Designing a Minibinder for LptA

The surface in question is a patch of beta strands and adjoining loops on LptA, a lipopolysaccharide export protein from Motiliproteus. The binder is a 66-residue miniprotein. All structures and binding effects here are computer predictions, not measurements.

Target sequence: MRQTSRCSRLIGSLCLSALMLASTAVQALPEDKEQPINIAADSAELDDGKRTAIYTGAVKLVQGTLELEADKLTLYADDKGDINRIVATGKPAHFQQQHQAGAPLTHGYGLTIEFEVLKDLLTLTEQAKLVRASDTFTGQQIKVNTNSNVIRAFSDESKPSSRVEMVIQPRSDKKDNSKEDNAQ

Starting binder: EMTVTVRMSPERLERFLREIRRAAAEMGVTLKIVYNDDGTVTITFKGSKTQYLFYWLFSFMRRRSQ

Folding the sequences together gives this model.
């Protein structure tokens, strides 16, 4: 009987369960959220009544592993003074962040980048591009739920040439090298 | 040289200006303050450490309940 198969399945299940827990627990935003925010810009406009801060001119925001570059950056605060929405615009705006410990940086591009903190929703709009390891997503708009890591990409239905494109690196199969024909 | 424009109630503005003058002095950053006709105040910062004042400005706004 396949005793080793049952043991392998049990060990695999525990490892998979641990990976699932780690995936839900390894959102980069919690640790980055605890780090100081450093913002550089040419000018800023703070409106206490609107609870907004607008930074303009070669804007760079750094918080932990999060780095954001834009021409303009708007921060919105709630009644308690906590940031609940971030909007960046540029040609393009760019962010990078380590989404998991040990993972390569995630890069995002768009003419507009918006993060809605309470929704865990990151939106890249217009000339949107997301690069995660060797995977690339492009479209008119890309939405990422930063808690579940679900990525959705959308085309601009009003433009015939607008397409969603995805380039995924094939996974190597170490167990079957002999099947690798020279289709390389 | 960097500029910041703020809009605040008179009470918070007085506290803000007092605290930003203190912070700028500690960092060796020179301030120029202009009161605008629309009720805003524009602050010009000169010095190599102005980026720390931008972060302080946002942190001050976040502490408005204090």
């Amino acid at each position: 009987m396949r005793q080793t198969s049952r043991c392998s399945r049990l060990i695999g299940s525990l490892c998979l369960s641990a990976l699932m827990l780690a995936s839900t627990a390894v959102q980069a935003l919690p640790e980055d959220k605890e780090q100081p925010i450093n913002i550089a810009a040419d000018s800023a406009e703070l409106d206490d009544g609107k609870r907004t801060a607008i930074y303009t001119g070669a804007v760079k925001l750094v918080q932990g592993t999060l780095e954001l570059e834009a021409d303009k950056l708007t921060l919105y605060a709630d009644d308690k003074g906590d940031i609940n929405r971030i909007v960046a615009t540029g040609k393009p705006a760019h962010f990078q962040q380590q989404h998991q410990a040990g993972a390569p940086l995630t890069h995002g591009y768009g003419l507009t980048i918006e993060f809605e903190v309470l929704k865990d929703l990151l939106t890249l709009t217009e000339q949107a591009k997301l690069v995660r390891a060797s995977d690339t997503f492009t479209g008119q708009q890309i939405k990422v739920n930063t808690n579940s890591n679900v990525i959705r990409a959308f085309s601009d239905e009003s433009k015939p040439s607008s397409r969603v494109e995805m380039v995924i690196q094939p996974r190597s199969d170490k167990k079957d090298n002999s099947k690798e024909d020279n289709a390389q | 040289e960097m500029t910041v424009t703020v809009r605040m109630s008179p009470e918070r503005l007085e506290r803000f200006l007092r605290e930003i003058r203190r912070a700028a002095a500690e960092m060796g950053v020179t301030l120029k303050i202009v009161y605008n006709d629309d009720g805003t105040v524009t602050i010009t910062f000169k010095g190599s450490k102005t980026q720390y004042l931008f972060y302080w400005l946002f942190s001050f706004m976040r502490r408005r309940s204090q």

Each variant changes the binder and is compared with the template, the best design so far. The starting binder has no reliably predicted position on the target.

1. Q: Binder Tyr55, in helix 2, has no dependable contacts to begin with. Say whether Y55Q raises predicted binding. A: It doesn't; binding is about flat. Neither version docks convincingly, so the comparison says little about this position. The template stays.

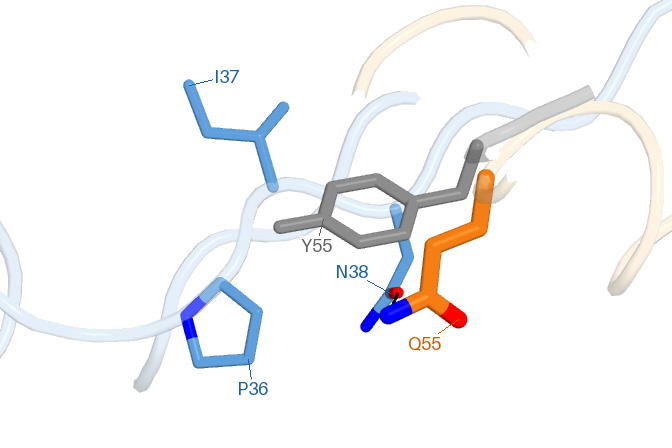
Y55Q near target Pro36, Ile37 and Asn38, with the old side chain gray, the new one orange and target residues blue. Dashes in these pictures mark polar contacts in a single prediction; the text follows the consensus of the predictions, so the two can differ.

2. Q: Binder Met8, in a loop, and Ser65, in helix 2, also lack dependable contacts. What is your verdict on M8F with S65L: help, hindrance or neither? A: A large predicted help. The binder now docks, with Phe8 against target Leu46 and Asp48, and Leu65 against target Gly81. Added hydrophobic surface may anchor it, though neither change can be credited alone. This becomes the template.

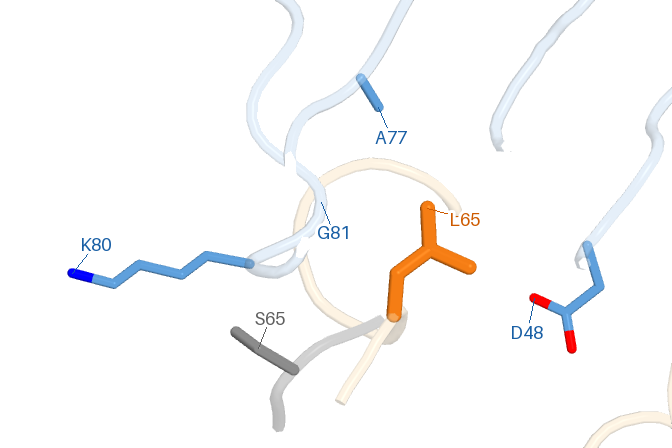
S65L near target Asp48, Ala77, Lys80 and Gly81, with the old binder superimposed on the new pose.

3. Q: Binder Phe54, in helix 2, rests against the target's Ala44 and Tyr55. Any binding penalty from F54H? A: Yes, a large predicted penalty. The binder no longer docks reliably. Histidine is smaller and more polar, probably a poor match for this largely nonpolar spot. The template stays.

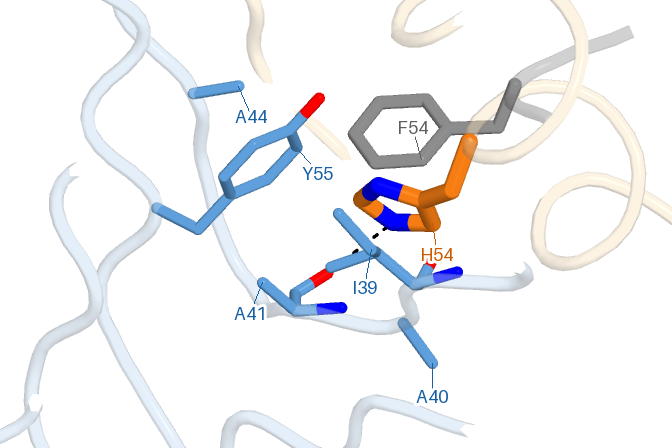
F54H near target Ile39, Ala40, Ala41, Ala44 and Tyr55.

4. Q: Binder Arg7, in strand 1, forms backbone hydrogen bonds with target Leu46 and Asp48 and touches Asp47. Does R7L make a better or a worse binder? A: A far worse one, by prediction, with no settled position. Leucine could form the same backbone bonds, so the side chain seems to matter, perhaps through its positive charge beside two aspartates. The change is dropped.

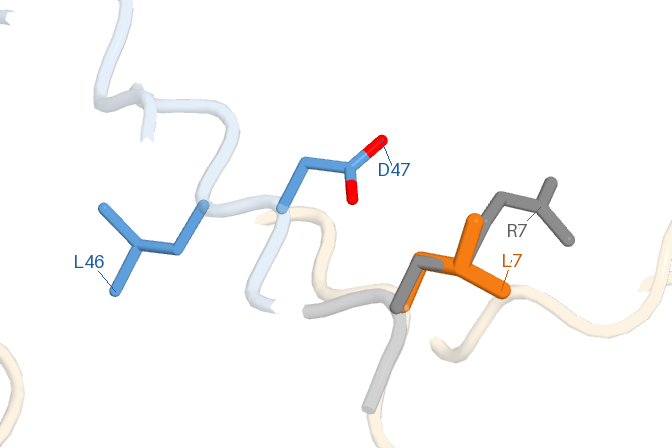
R7L beside target Leu46 and Asp47.

5. Q: Binder Tyr55 now lies against target Asn38 and Ile39. What happens to binding with Y55D? A: Predicted binding deteriorates. Asp55 only grazes those two residues, suggesting that a short, charged side chain cannot replace the ring's broad contact. The template stays.

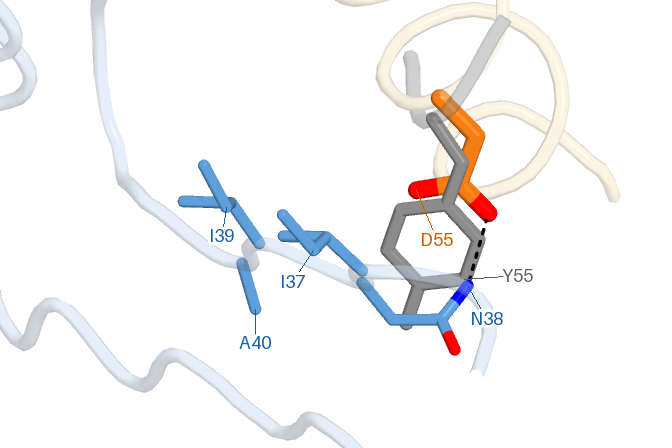
Y55D near target Ile37, Asn38, Ile39 and Ala40.

6. Q: Binder Val4, in strand 1, touches target Ala44. Say whether V4M raises predicted binding. A: It doesn't; it lowers it sharply, and docking becomes uncertain. Valine favors strands and is compact, so the longer methionine may not fit where the two chains meet. Val4 stays.

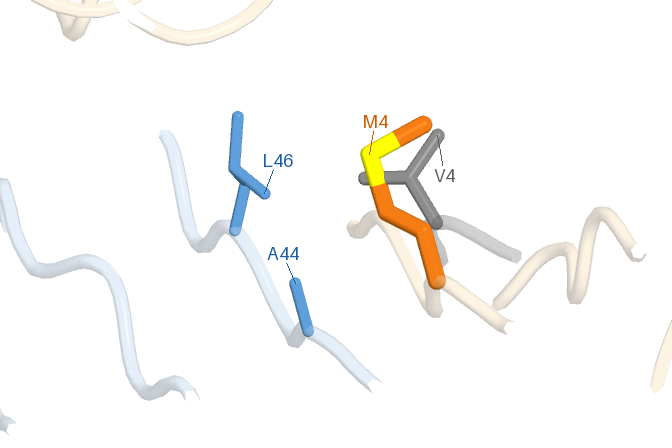
V4M beside target Ala44 and Leu46.

7. Q: Back to binder Phe54, against the target's Ala44 and Tyr55. Is F54L a help, a hindrance or neither? A: A large predicted hindrance, leaving no dependable placement. Leucine is nonpolar, so hydrophobicity alone appears insufficient; the phenyl ring's size and flat shape probably count too. The template stays.

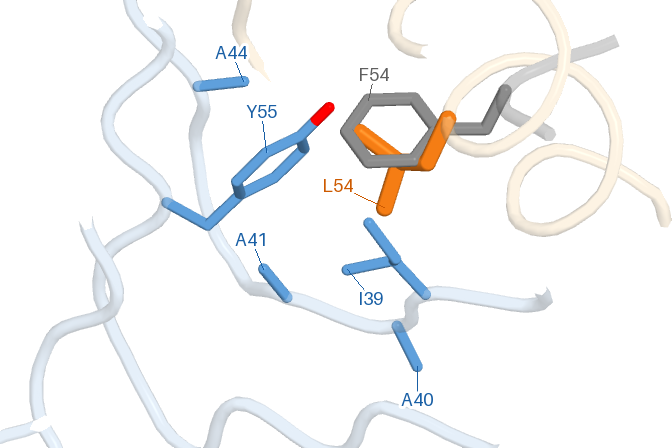
F54L near target Ile39, Ala40, Ala41, Ala44 and Tyr55.

8. Q: In binder helix 2, Phe58 contacts target Ile37, Ile39 and Leu75, while Leu65 contacts target Gly81. Any penalty from F58L with L65P? A: Yes, a large one is predicted, and reliable docking is lost. Leucine may underfill the hydrophobic patch and proline may disrupt the helix, but their effects cannot be separated. Both are dropped.

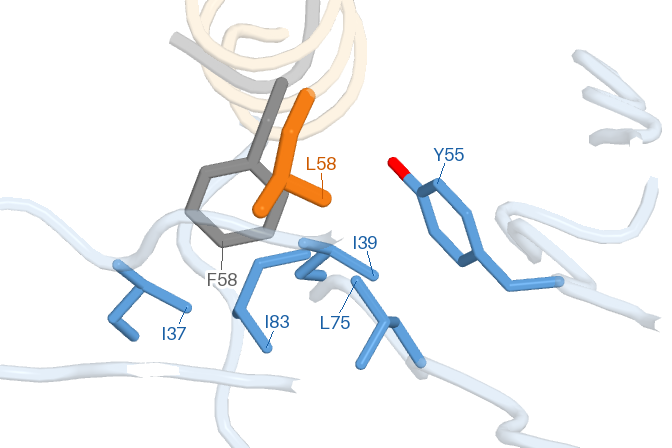
F58L near target Ile37, Ile39, Tyr55, Leu75 and Ile83, with the variant superimposed on the template's pose.

9. Q: Binder Tyr55 touches target Asn38 and Ile39, and Arg62, in the same helix, just brushes target Gly81. Does Y55Q with R62M make a better or a worse binder? A: A worse one, as modelled. Gln55 touches target Asn38 and hydrogen-bonds to the Ile37 backbone, while Met62 reaches target Ile83. These contacts may not repay the lost ring, though either change could be responsible. The template stays.

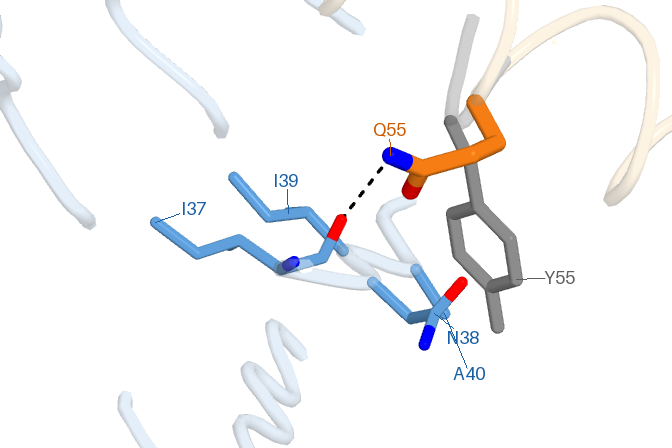
Y55Q near target Ile37, Asn38, Ile39 and Ala40.

10. Q: Binder Arg12, in helix 1, forms a salt bridge with target Asp48. What happens to binding with R12M? A: Predicted binding improves. Met12 lies against the same aspartate without pairing charges. The contacts do not explain the gain, although exposed salt bridges often contribute little because water competes for both partners. This becomes the template.

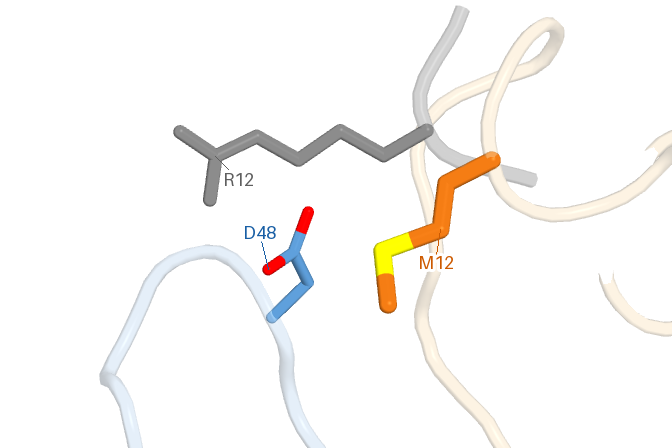
R12M beside target Asp48.

11. Q: In this template, binder Tyr55 covers target Asn38, Ile39 and Ala40. Say whether Y55Q alone raises predicted binding. A: It doesn't; it lowers it. Gln55 touches target Asn38 and hydrogen-bonds to the Ile39 backbone, but loses Ala40. In a docked binder, the ring's coverage seems worth more than that bond. Tyr55 stays.

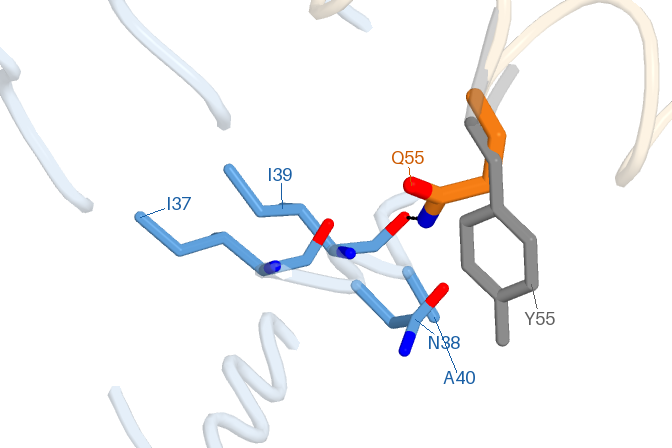
Y55Q alongside target Ile37, Asn38, Ile39 and Ala40.

12. Q: Binder Phe8 meets target Leu46 and Asp48, and binder Phe54 meets the target's Ala40, Ala41, Ser43, Ala44 and Tyr55. Your verdict on F8H with F54V? A: A large predicted hindrance, with no trustworthy placement. Valine's smaller size could suffice to explain it, given the earlier changes at position 54, so the effect of His8 remains unknown. Both are dropped.

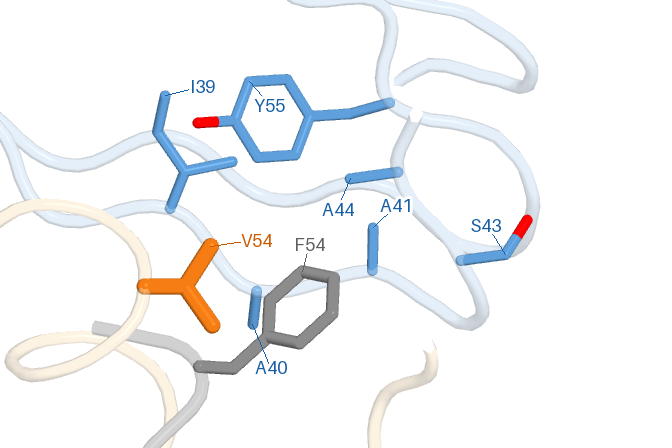
F54V near target Ile39, Ala40, Ala41, Ser43, Ala44 and Tyr55.

13. Q: Binder Phe58 sits against target Ile37, Ile39 and Leu75. Any penalty from F58W? A: Yes, a large predicted penalty; the binder no longer settles in place. Tryptophan is aromatic too, but its double ring is probably too bulky for this space. The template stays.

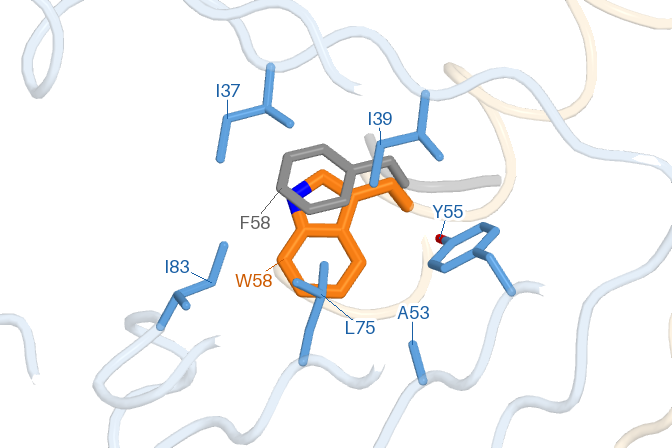
F58W near target Ile37, Ile39, Ala53, Tyr55, Leu75 and Ile83.

14. Q: Binder Met61, in helix 2, makes only glancing contact with target Leu46. Does M61W make a better or a worse binder? A: A better one, by prediction. Trp61 contacts target Leu46, Arg51, Thr52, Ala53, Ala77 and Ile83, and hydrogen-bonds to the Asp47 backbone. Binder Phe58, Arg62 and Leu65 also gain contacts, with the target's Tyr55, Ile83 and Asp48 respectively. The large ring likely fills a hollow that methionine leaves open. This becomes the template.

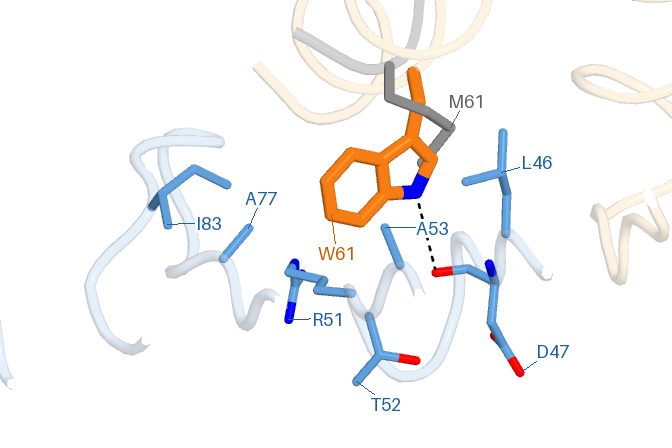
M61W among target Leu46, Asp47, Arg51, Thr52, Ala53, Ala77 and Ile83.

15. Q: In binder helix 2, Leu57 grazes target Leu46, while Phe58 contacts the target's Ile37, Ile39, Tyr55, Leu75 and Ile83. What happens with L57S and F58L together? A: Predicted binding deteriorates. Ser57 still grazes target Leu46, but Leu58 keeps only Leu75, and binder Val4 loses target Ala44. An underfilled patch is a plausible cause, though serine may also loosen the helix. Both are dropped.

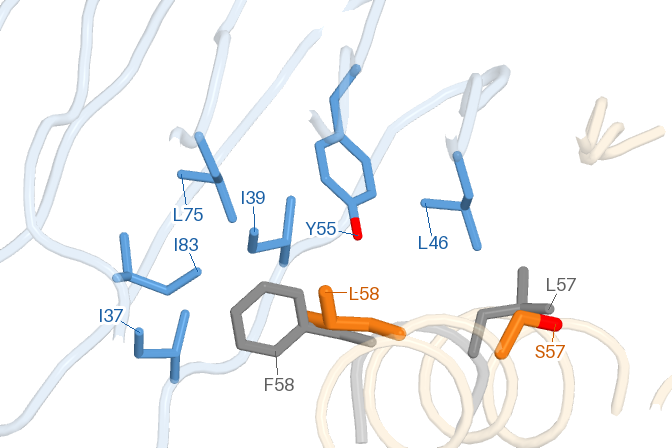
F58L and L57S near target Ile37, Ile39, Leu46, Tyr55, Leu75 and Ile83.

16. Q: In binder strand 1, Thr3 forms backbone hydrogen bonds with target Asp42 and Ala44, and Val4 touches target Ala44 and Leu46. Say whether T3I with V4I raises predicted binding. A: It doesn't; it lowers it sharply. Ile3 keeps the backbone bonds, but Ile4 only skims target Ala44. Binder Phe54 gains target Ala40, yet Val6 loses target Leu46, Phe58 loses target Tyr55, and Trp61 loses its hydrogen bond. Extra bulk at position 4 may shift the binder, consistent with V4M, but Ile3 could contribute. The template stays.

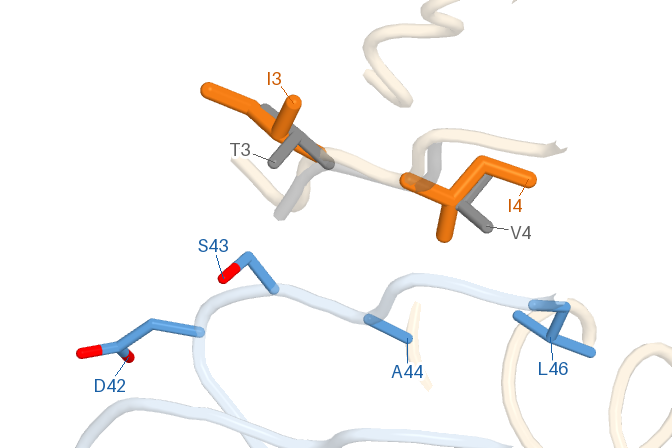
T3I and V4I beside target Asp42, Ser43, Ala44 and Leu46.

The best design overall is variant 14, carrying M8F, R12M, M61W and S65L. It has a confidently modelled interface and is predicted to bind far better than the start.

Final binder: EMTVTVRFSPEMLERFLREIRRAAAEMGVTLKIVYNDDGTVTITFKGSKTQYLFYWLFSFWRRRLQ

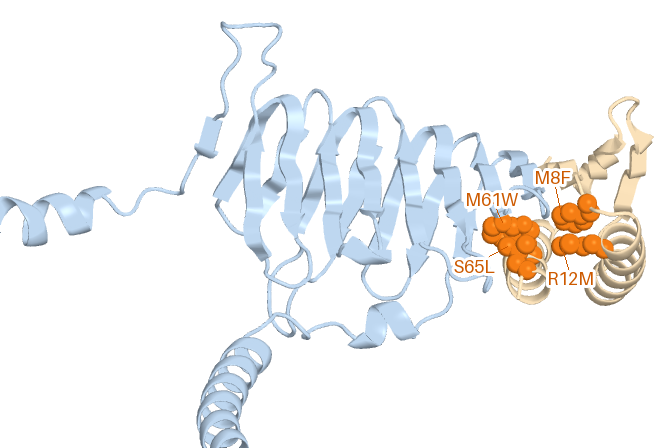
The final complex, with the target pale blue, the binder pale orange and side chains that differ from the start as orange spheres.

What does this target want? The predictions favor a binder strand that pairs with target Asp42 through Asp48, using the backbone at binder positions 3, 5 and 7, with compact valine at 4 and arginine at 7. Near target Asp48, they favor methionine over arginine at binder position 12. Phe8 and Leu65 on the binder are supported as a pair.

Along binder helix 2, the predictions favor aromatic rings sized to their sites: Phe54 by target Ala44, Tyr55 over target Asn38 and Ile39, Phe58 on the patch around target Ile37, Ile39 and Leu75, and Trp61 between target Leu46 and Ile83. They argue against smaller or more polar side chains at 54 and 55, extra bulk at 4 or 58, and leucine at 7. Leucine at 58 and proline at 65 also look unfavorable, though each appears only alongside another change.